The target was the lysozyme inhibitor LprI N-terminal domain-containing protein from Acinetobacter.

Target sequence: MKKAFVLIGLFISSHCFATYNQDFEKEYLRILDGSTEKLLKEHEFNESYKGQELSEAEWKEAKKIQCDGMKAEFAFYQLVTSRFDEFVAYQKQNNLEMVYDESRYIQEFTNLKKMMSDPENECN

Starting nanobody, numbered sequentially along the chain: QLQLVESGGGLVQAGGSLRLSCTASGSTFFMGWFRQGPGKEREFVAYIHQSGRSTYYADSVKGRFTISRDNAKNTLYLQMNSLKSEDTAVYYCAARYLFSDREFVWGKGTRVTVSS

Predicted complex (target, then binder):
């Protein structure tokens, strides 16, 4: 079952006015900046070693880069799923369309948690 | 399904300018430009933060290229000034809906040819 907002609560409060707390915007932008850096590092690493077998040391670095990326992903989904109404308000105020509904963001967060708990990924 | 359409490519003399556009069918987490020169691997060119606040550029284009976006139109721009022959490439708009998307969605590209 979706959270307590069985949709009636949505009609009353969350859709009438585009609002978000100032600390949401600050945290959101901080997370996006950090996430972009991790994304570009991962891209650069993958391009540098494209089609090559990795040494043991390079595998260790690859795992660290992957784990840093998953941690950044975790911070993003944790924020937007826990404060989804503010995320929606922020998107609207910045002229960004919502591509997916809340259930999709929750599903992505659940999938990420499963991936991070896999011993093969070693993100401790 | 996300679709990306680039435009603005063409033939230009060295030292000239072009402005590329990319229109997305919806909002995206990542939106940026890559390019692939003749016989080369595709390389990162520029990225702009979703908020429009932060930009990132490859060293080879810093000071010459400017990325911008218009969120109301879902459109990304690349203003290319002081073009050089090494800027000759197919320029691709790239985007992702979510962090978890494993691959970028790519446009079909727009060709830029810089003649001396």
């Amino acid at each position: 079952m979706k959270k307590a907002f069985v949709l009636i609560g949505l009609f009353i409060s969350s859709h009438c006015f585009a609002t978000y707390n100032q600390d949401f915007e600050k945290e959101y932008l901080r997370i996006l900046d950090g996430s972009t850096e991790k994304l570009l590092k991962e891209h650069e690493f993958n391009e540098s070693y494209k089609g090559q077998e990795l040494s043991e040391a390079e595998w260790k670095e690859a795992k660290k880069i992957q784990c840093d990326g998953m941690k950044a992903e975790f911070a993003f989904y944790q924020l937007v799923t826990s404060r989804f109404d503010e995320f929606v308000a922020y998107q609207k105020q910045n002229n960004l369309e919502m591509v997916y509904d809340e259930s999709r963001y929750i599903q992505e967060f659940t999938n990420l948690k499963k991936m991070m708990s896999d011993p093969e990924n070693e993100c401790n | 399904q996300l679709q990306l359409v680039e435009s603005g490519g063409g033939l230009v003399q060295a030292g000239g300018s072009l402005r590329l556009s990319c229109t997305a069918s919806g909002s995206t987490f990542f939106m940026g430009w890559f390019r692939q020169g003749p016989g080369k691997e595709r390389e990162f060119v520029a990225y702009i933060h979703q908020s429009g606040r932060s930009t990132y550029y490859a060293d080879s284009v810093k000071g010459r290229f400017t990325i911008s976006r218009d969120n109301a139109k879902n459109t990304l721009y690349l203003q290319m000034n002081s073009l050089k022959s090494e800027d000759t490439a197919v320029y691709y708009c790239a985007a992702r809906y979510l962090f978890s998307d494993r691959e970028f969605v790519w446009g079909k590209g727009t060709r830029v040819t810089v003649s001396s």

All structures and binding outcomes were predicted from models of the interface, not measured.

Step 1 introduced Leu98Gly and Phe99Met into the binder. Leu98 had rested against target Tyr100, and Phe99 against target Ser35, Glu73 and Phe76. The pair was predicted to be neutral, and the starting design remained the incumbent, the best so far. Met99 kept the ring's partners and added target Tyr77, possibly offsetting the nearly lost contact at position 98.

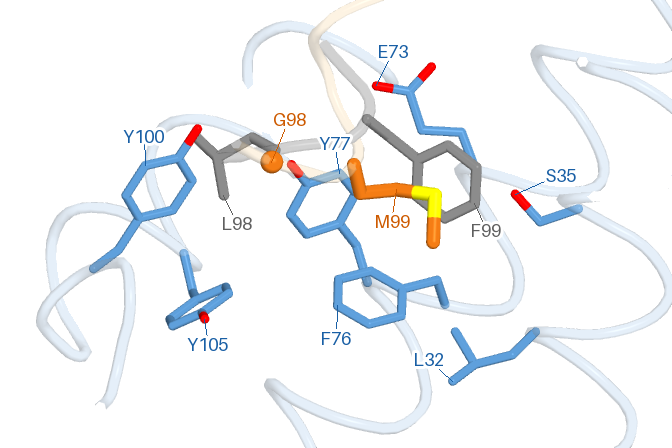
Phe99Met and Leu98Gly near target Phe76, Tyr77 and Tyr100, with old side chains gray, new ones orange and target residues blue. These views use one predicted model apiece and draw its polar contacts as dashes; the text follows the consensus of the predictions, so the two can differ.

Step 2 combined Phe30Asp and Ser51Asn. Phe30 had only grazed target Leu39, and Ser51 target Leu29 and Tyr90. The variant outperformed the incumbent in silico by a wide margin, and both mutations were carried forward. Asp30 found no stable partner, while Asn51 also brushed target Leu32 and Leu96. Binder His49 and Arg53 gained hydrogen bonds to target Thr36 and Asn94, respectively, although others were lost. The benefit may have been indirect, and neither mutation could be credited alone.

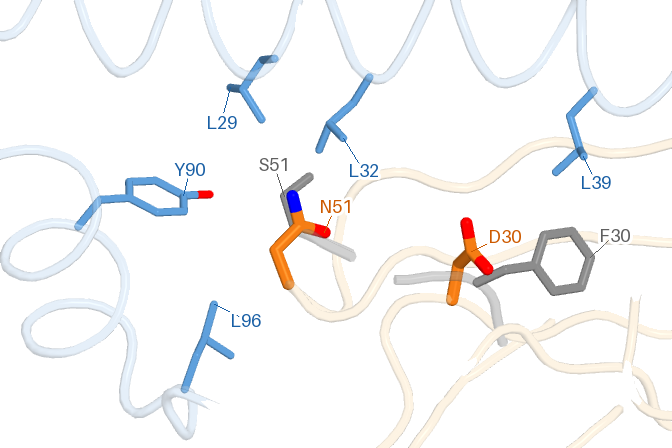
Ser51Asn and Phe30Asp near target Leu29, Leu39 and Tyr90.

Step 3 tested Tyr97Arg, Leu98Asn and Phe104Tyr. Tyr97 had contacted target Val99, Leu98 target Tyr100, and Phe104 target Leu39 and His43. The set was predicted to be deleterious. Arg97 made no lasting contact, Asn98 moved to target Val99, and Tyr104 kept only Leu39. More polar side chains may have suited these largely nonpolar partners less well.

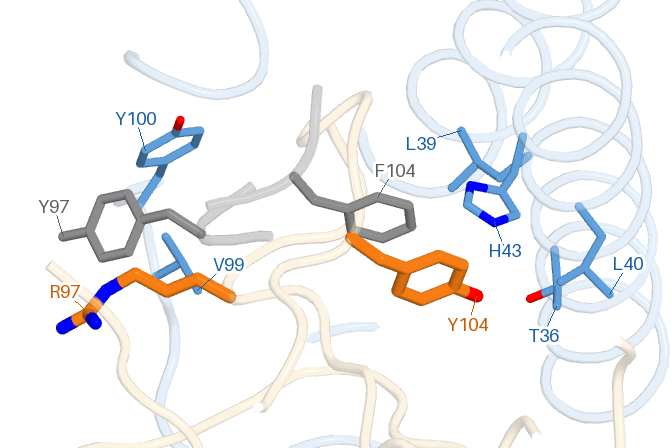
Phe104Tyr and Tyr97Arg near target Leu39, His43 and Val99.

In step 4, Tyr97Asn and Leu98Phe altered the residues facing target Val99 and Tyr100, while Arg102Lys replaced an arginine salt-bridged to target Glu42 and Glu73. The predicted effect was neutral. Asn97 disengaged and Lys102 bridged only Glu73, but Phe98 lay against target Tyr77, Tyr100 and Tyr105. This aromatic packing may have balanced the losses.

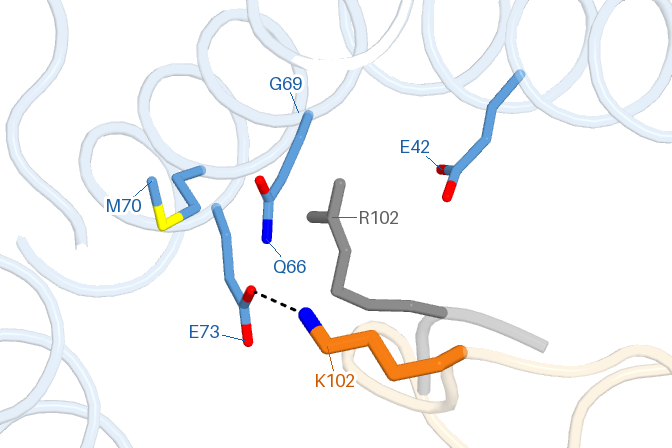
Arg102Lys near target Glu42, Gly69 and Glu73.

Step 5 paired Ser54Thr with Tyr56Phe. Ser54 had skimmed target Leu29, whereas Tyr56 had hydrogen-bonded to target Asp33 and leaned on Asp33 and Thr36. The variant underperformed in silico. Thr54 remained peripheral, and Phe56 only grazed Thr36. Loss of the tyrosine hydroxyl, a good donor for a carboxylate, was the likelier cause.

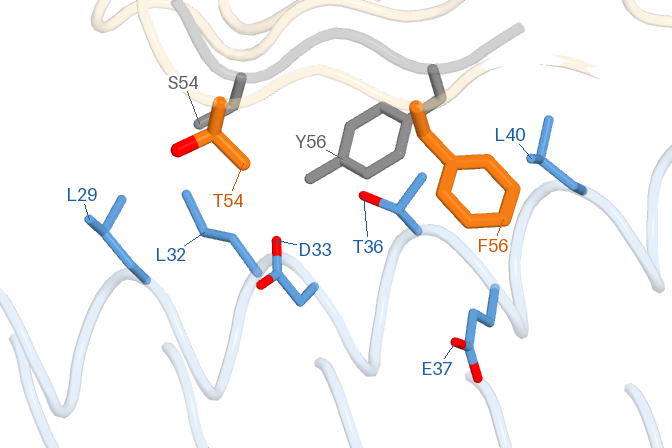
Tyr56Phe and Ser54Thr near target Leu29, Asp33 and Thr36.

Step 6 comprised Ser27Leu, Phe99Trp and Phe104Tyr. Ser27 had hydrogen-bonded to target Glu97, Phe99 had occupied the site around target Phe76, and Phe104 had spanned target Leu39 and His43. The combination was predicted to be strongly deleterious. Leu27 touched Glu97 without the bond, Trp99 added target Leu39 and Tyr77, and Tyr104 lost Leu39. The two enlarged rings may have competed for space there.

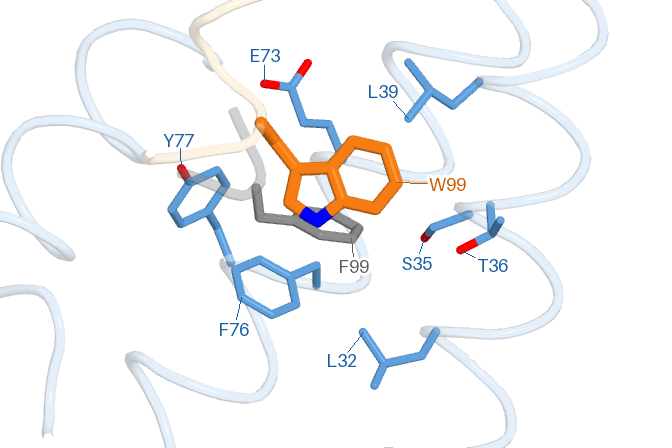
Phe99Trp near target Leu39, Phe76 and Tyr77.

Step 7 joined the reversion Asp30Phe to Tyr47Asp and Phe104Tyr. Asp30 had lacked a stable partner, Tyr47 had covered target Thr36 and Leu39, and Phe104 target Leu39 and His43. In silico, the design underperformed the incumbent. Phe30 and Asp47 made only glancing contacts, Tyr104 kept just His43, and binder His49 and Tyr56 lost their hydrogen bonds. A looser fit along this target helix was the probable reason.

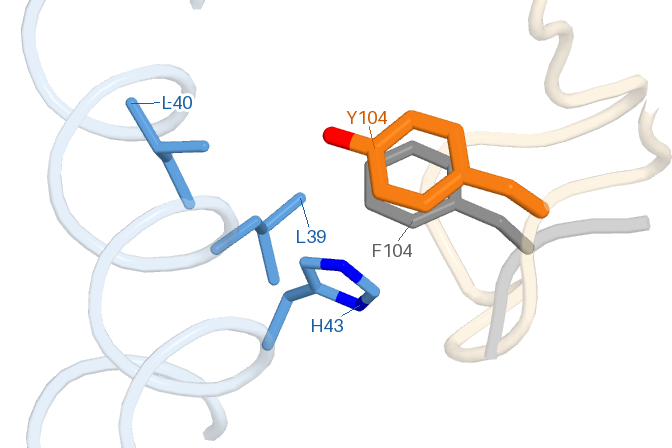
Phe104Tyr near target Leu39, Leu40 and His43.

Step 8 applied Ser27Tyr and Phe99Trp, replacing the serine bonded to target Glu97 and the ring beside target Ser35, Glu73 and Phe76. These mutations were predicted to be neutral. Tyr27 met target Val99, and Trp99 retained Glu73 and Phe76. Tryptophan could thus be tolerated, suggesting that the decline in step 6 involved Ser27Leu, Phe104Tyr or their interplay with it.

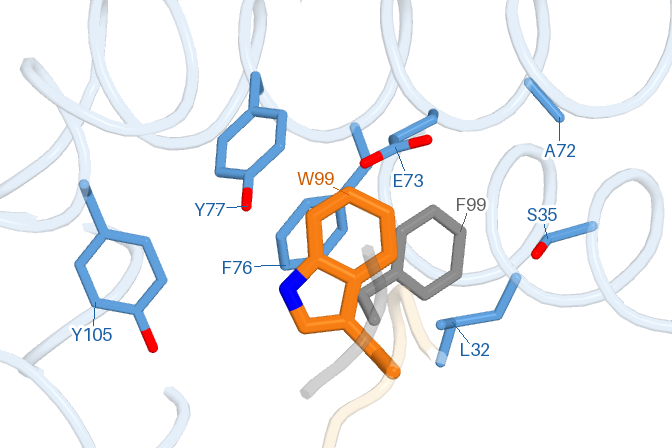
Phe99Trp near target Ser35, Glu73 and Phe76.

Step 9 introduced Tyr47Lys, Tyr97Leu and Phe99Val. Tyr47 had lain on target Thr36 and Leu39, Tyr97 on target Val99, and Phe99 on target Ser35, Glu73 and Phe76. The variant underperformed in silico. The binder shifted, Lys47 formed a salt bridge with target Asp33, Leu97 made little contact, and the new valine reached only Phe76. Binder Phe34 and Phe44 also lost packing, so the charge pair apparently could not repay the lost nonpolar contact.

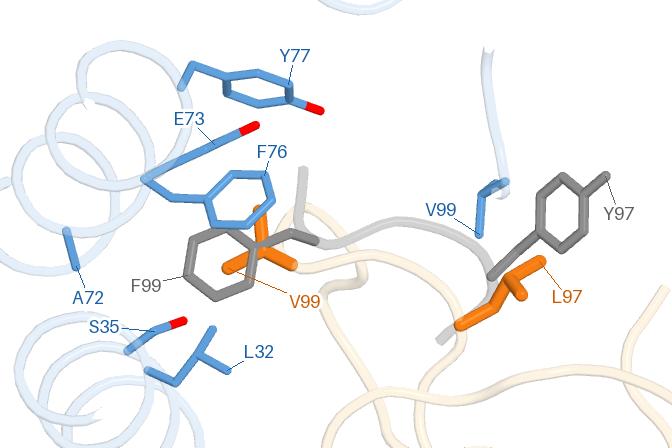
Phe99Val and Tyr97Leu near target Glu73, Phe76 and Val99.

Step 10 combined His49Asp and Phe99Leu. His49 had touched target Leu32 and hydrogen-bonded to target Thr36, while Phe99 had filled its site beside target Phe76. The predicted effect was severely deleterious. Asp49 lost the histidine's contacts and sat near target Asp33, and Leu99 no longer reached target Ser35. Repulsion between the carboxylates plausibly compounded those losses.

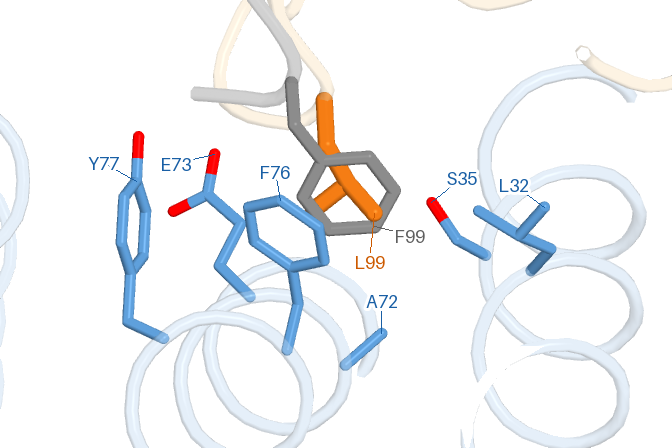
Phe99Leu near target Ser35, Glu73 and Phe76.

Step 11 tested Phe29Met, Tyr47Thr and Tyr97Trp. Phe29 had nestled against target Leu32 and Phe76, Tyr47 against target Thr36 and Leu39, and Tyr97 against target Val99. The incumbent outperformed this variant in silico. Each new side chain made only marginal contact, and a hydrogen bond gained between binder Arg96 and target Ser35 seemingly did not replace the aromatic packing.

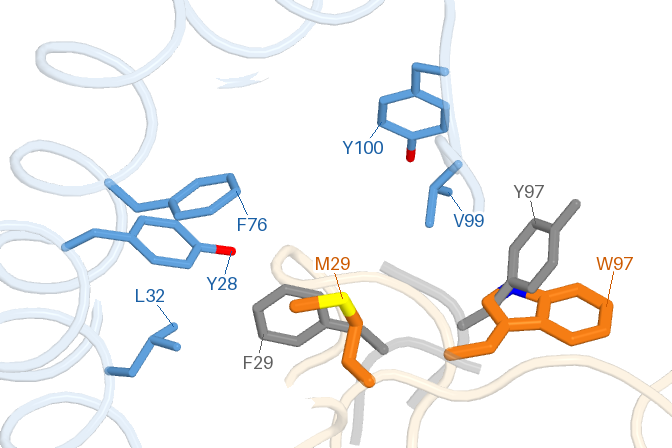
Phe29Met and Tyr97Trp near target Leu32, Phe76 and Val99.

In step 12 the mutations were Tyr47Ile, Arg96Tyr and Phe99Tyr. Tyr47 and Arg96 had shared target Leu39, and Phe99 had adjoined target Ser35, Glu73 and Phe76. The set was predicted to be neutral. Ile47 settled on target Leu40, Tyr96 kept Leu39 and hydrogen-bonded to Glu73, and Tyr99 exchanged Ser35 for target Tyr77. Unlike aspartate, lysine or threonine, isoleucine preserved nonpolar packing at position 47, perhaps explaining its tolerance.

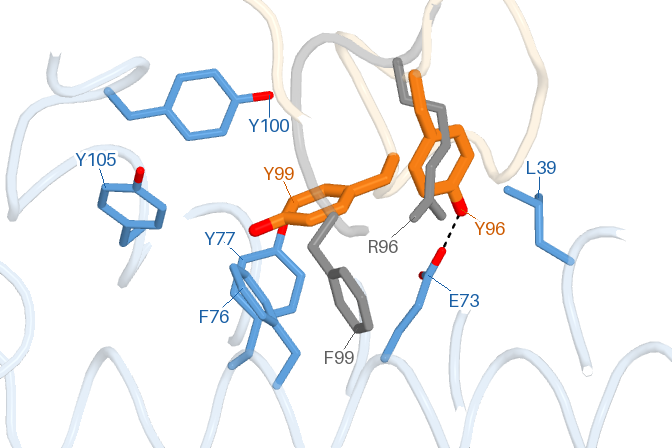
Phe99Tyr and Arg96Tyr near target Leu39, Glu73 and Tyr77, with the old binder superposed on the new pose.

Step 13 paired Asn51Asp with Phe99Met. Asn51 had lightly touched target Leu29, Leu32, Tyr90 and Leu96, and Phe99 had contacted target Ser35, Glu73 and Phe76. The variant roughly matched the incumbent in silico and was not retained. Asp51 stayed marginal, while Met99 added target Tyr77. Packing lost by binder Tyr47 and Gln50 may have cancelled that addition.

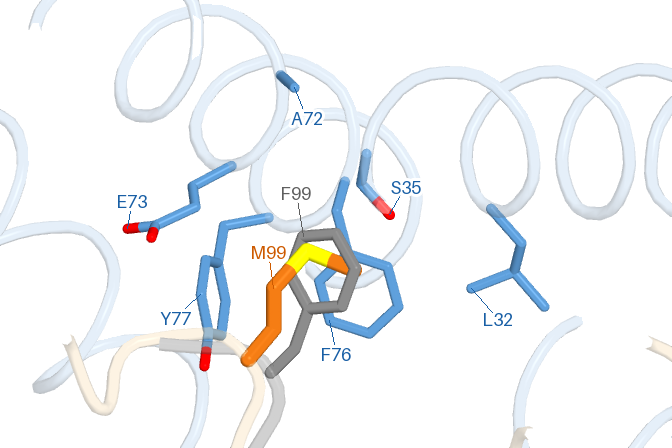
Phe99Met near target Glu73, Phe76 and Tyr77.

Step 14 applied Tyr56Asp and Phe104Met, replacing the tyrosine bonded to target Asp33 and the ring lying across target Leu39 and His43. The design underperformed heavily in silico. Neither new residue held a contact, and binder His49 lost its bond to target Thr36. Removing both rings probably loosened the hold on this helix, and aspartate was an unlikely partner for the acidic Asp33.

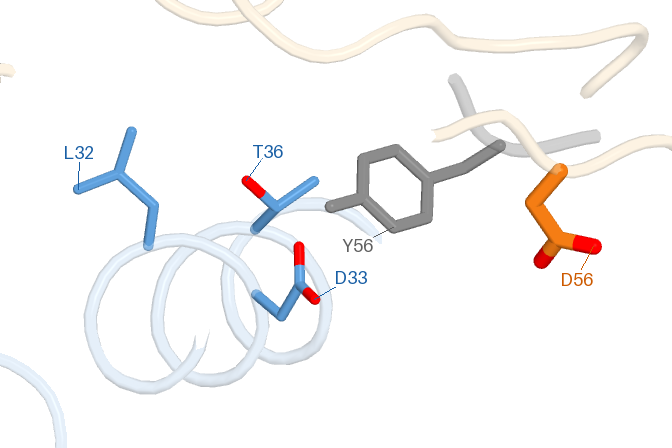
Tyr56Asp near target Leu32, Asp33 and Thr36.

Step 15 introduced Asn51Leu and Tyr97Trp. Asn51 had sat loosely near target Tyr90 and Leu96, and Tyr97 had rested on target Val99. The pair was predicted to be deleterious. Yet Leu51 fitted against target Tyr90, Asn94 and Leu96, and Trp97 retained Val99. The contacts did not explain this result.

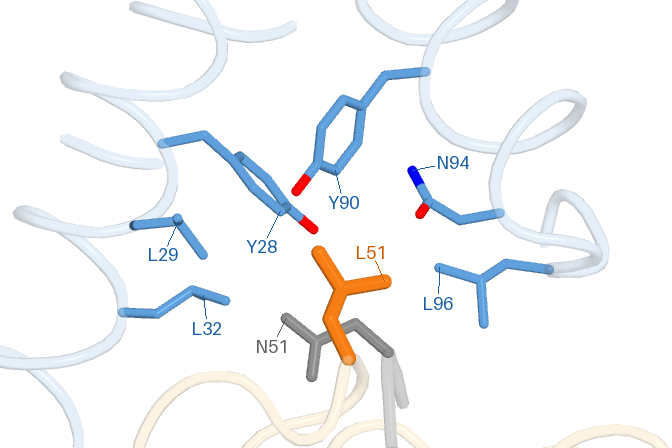
Asn51Leu near target Tyr90, Asn94 and Leu96.

Step 16 combined Asn51Asp, Tyr97Glu and Phe99Met. Asn51 had brushed the surface around target Tyr90, Tyr97 had touched target Val99, and Phe99 target Ser35, Glu73 and Phe76. The set was predicted to be beneficial, and this variant became the incumbent. Asp51 hydrogen-bonded to Tyr90, Met99 added target Tyr77, and binder Leu98 gained target Glu108. Only Tyr97Glu separated this design from step 13, so it made the difference in this background. Because the new glutamate merely grazed target Tyr100, its effect was probably indirect.

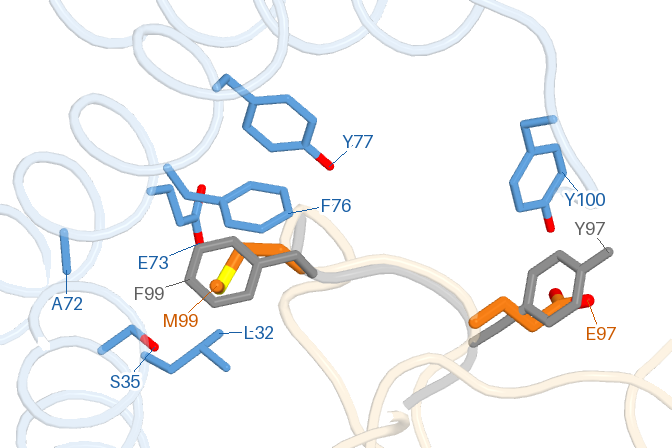
Phe99Met and Tyr97Glu near target Phe76, Tyr77 and Tyr100.

Step 17 tested Arg96Gln and Leu98Asn. Arg96 had lain along target Leu39, and Leu98 against target Tyr100 and Glu108. The variant underperformed the new incumbent in silico. Gln96 kept Leu39, whereas Asn98 hydrogen-bonded to Tyr100 but lost Glu108. Binder Met99 also released target Glu73, so the added polar bond may not have compensated for reduced packing.

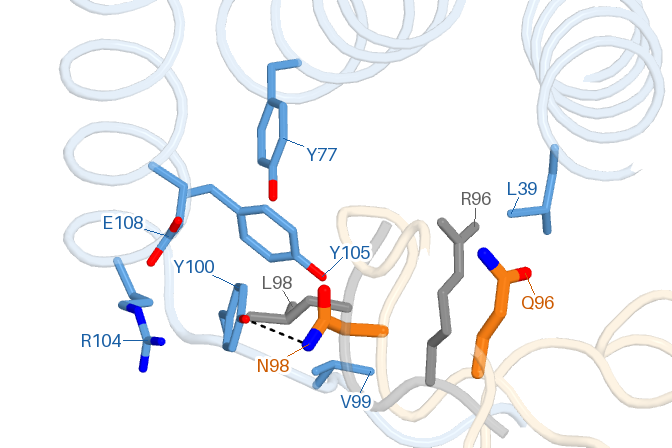
Leu98Asn and Arg96Gln near target Leu39, Tyr100 and Glu108.

Step 18 comprised Gln50Arg, Arg96Tyr and Leu98Gly. Gln50 had hydrogen-bonded to target Gln91 and touched target Leu96, Arg96 had met target Leu39, and Leu98 target Tyr100 and Glu108. The predicted effect was strongly deleterious. Arg50 bonded instead to the backbone of target Glu97, Tyr96 left Leu39 for target Glu73, and Gly98 kept little contact. Binder Phe29 and Met99 also lost packing. Since Tyr96 and Gly98 had each appeared in neutral variants, Arg50 or the combination in this background was the likelier cause.

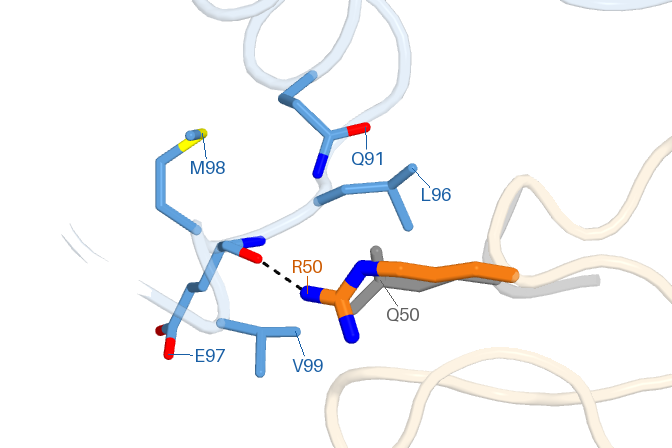
Gln50Arg near target Gln91, Leu96 and Glu97.

Step 19 introduced His49Phe, Gln50Arg and Leu98Asp. His49 and Gln50 had hydrogen-bonded to target Thr36 and Gln91, respectively, and Leu98 had contacted target Tyr100 and Glu108. This variant underperformed in silico. Phe49 retained target Leu32 but could not bond to Thr36, Arg50 again turned to the backbone of target Glu97, and Asp98 bonded to Tyr100 while losing Glu108. The forfeited bonds and an acid near an acidic surface may both have contributed.

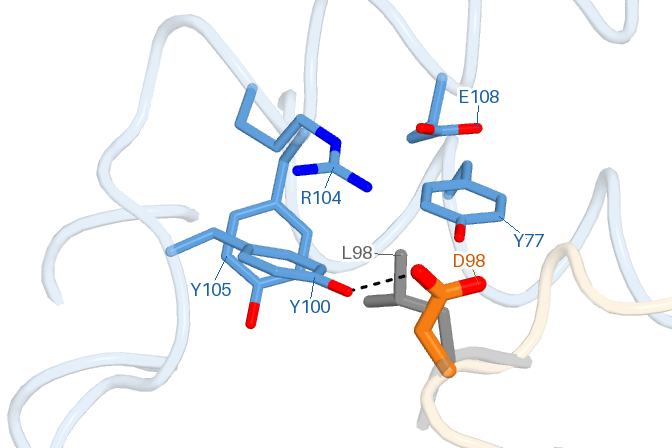
Leu98Asp near target Tyr100, Arg104 and Glu108.

The best design overall came from step 16 and carried Phe30Asp, Ser51Asp (by way of asparagine), Tyr97Glu and Phe99Met. It far outperformed the starting design in silico, although its interface was predicted with only moderate confidence.

Final sequence: QLQLVESGGGLVQAGGSLRLSCTASGSTFDMGWFRQGPGKEREFVAYIHQDGRSTYYADSVKGRFTISRDNAKNTLYLQMNSLKSEDTAVYYCAARELMSDREFVWGKGTRVTVSS

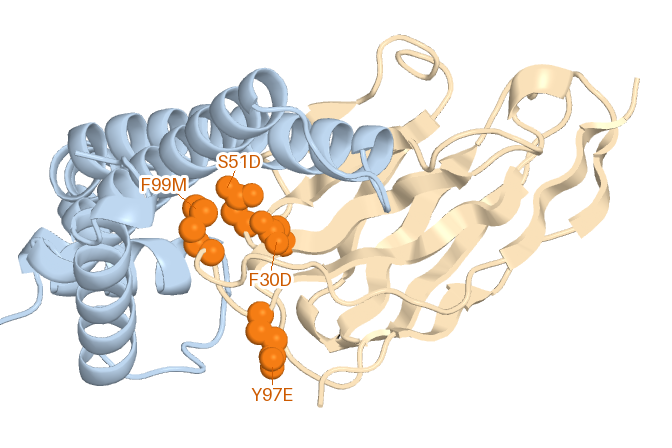
The final complex, with the target pale blue, the binder pale orange and side chains that differ from the start as orange spheres.

Taken together, the predictions favored nonpolar packing edged with hydrogen bonds, although the grouped mutations left most individual roles inferred. Along the target helix from Leu32 to His43, they favored binder Phe29 and Phe104, tyrosine or isoleucine at position 47, and His49 and Tyr56 bonding to target Thr36 and Asp33. The site around target Phe76 accepted methionine or an aromatic ring at binder position 99, and target Tyr100 was suited by leucine or phenylalanine at 98. In the best model, binder Gln50, Asp51 and Arg53 bonded to target Gln91, Tyr90 and Asn94, while binder Arg102 paired with target Glu42 and Glu73. Acidic residues at binder positions 30 and 97 accompanied the gains despite little direct contact. The predictions disfavored binders with aspartate at 49 or 56, phenylalanine at either, charged or small polar residues at 47, arginine at 50, tryptophan at 97, asparagine or aspartate at 98, valine or leucine at 99, and tyrosine or methionine at 104.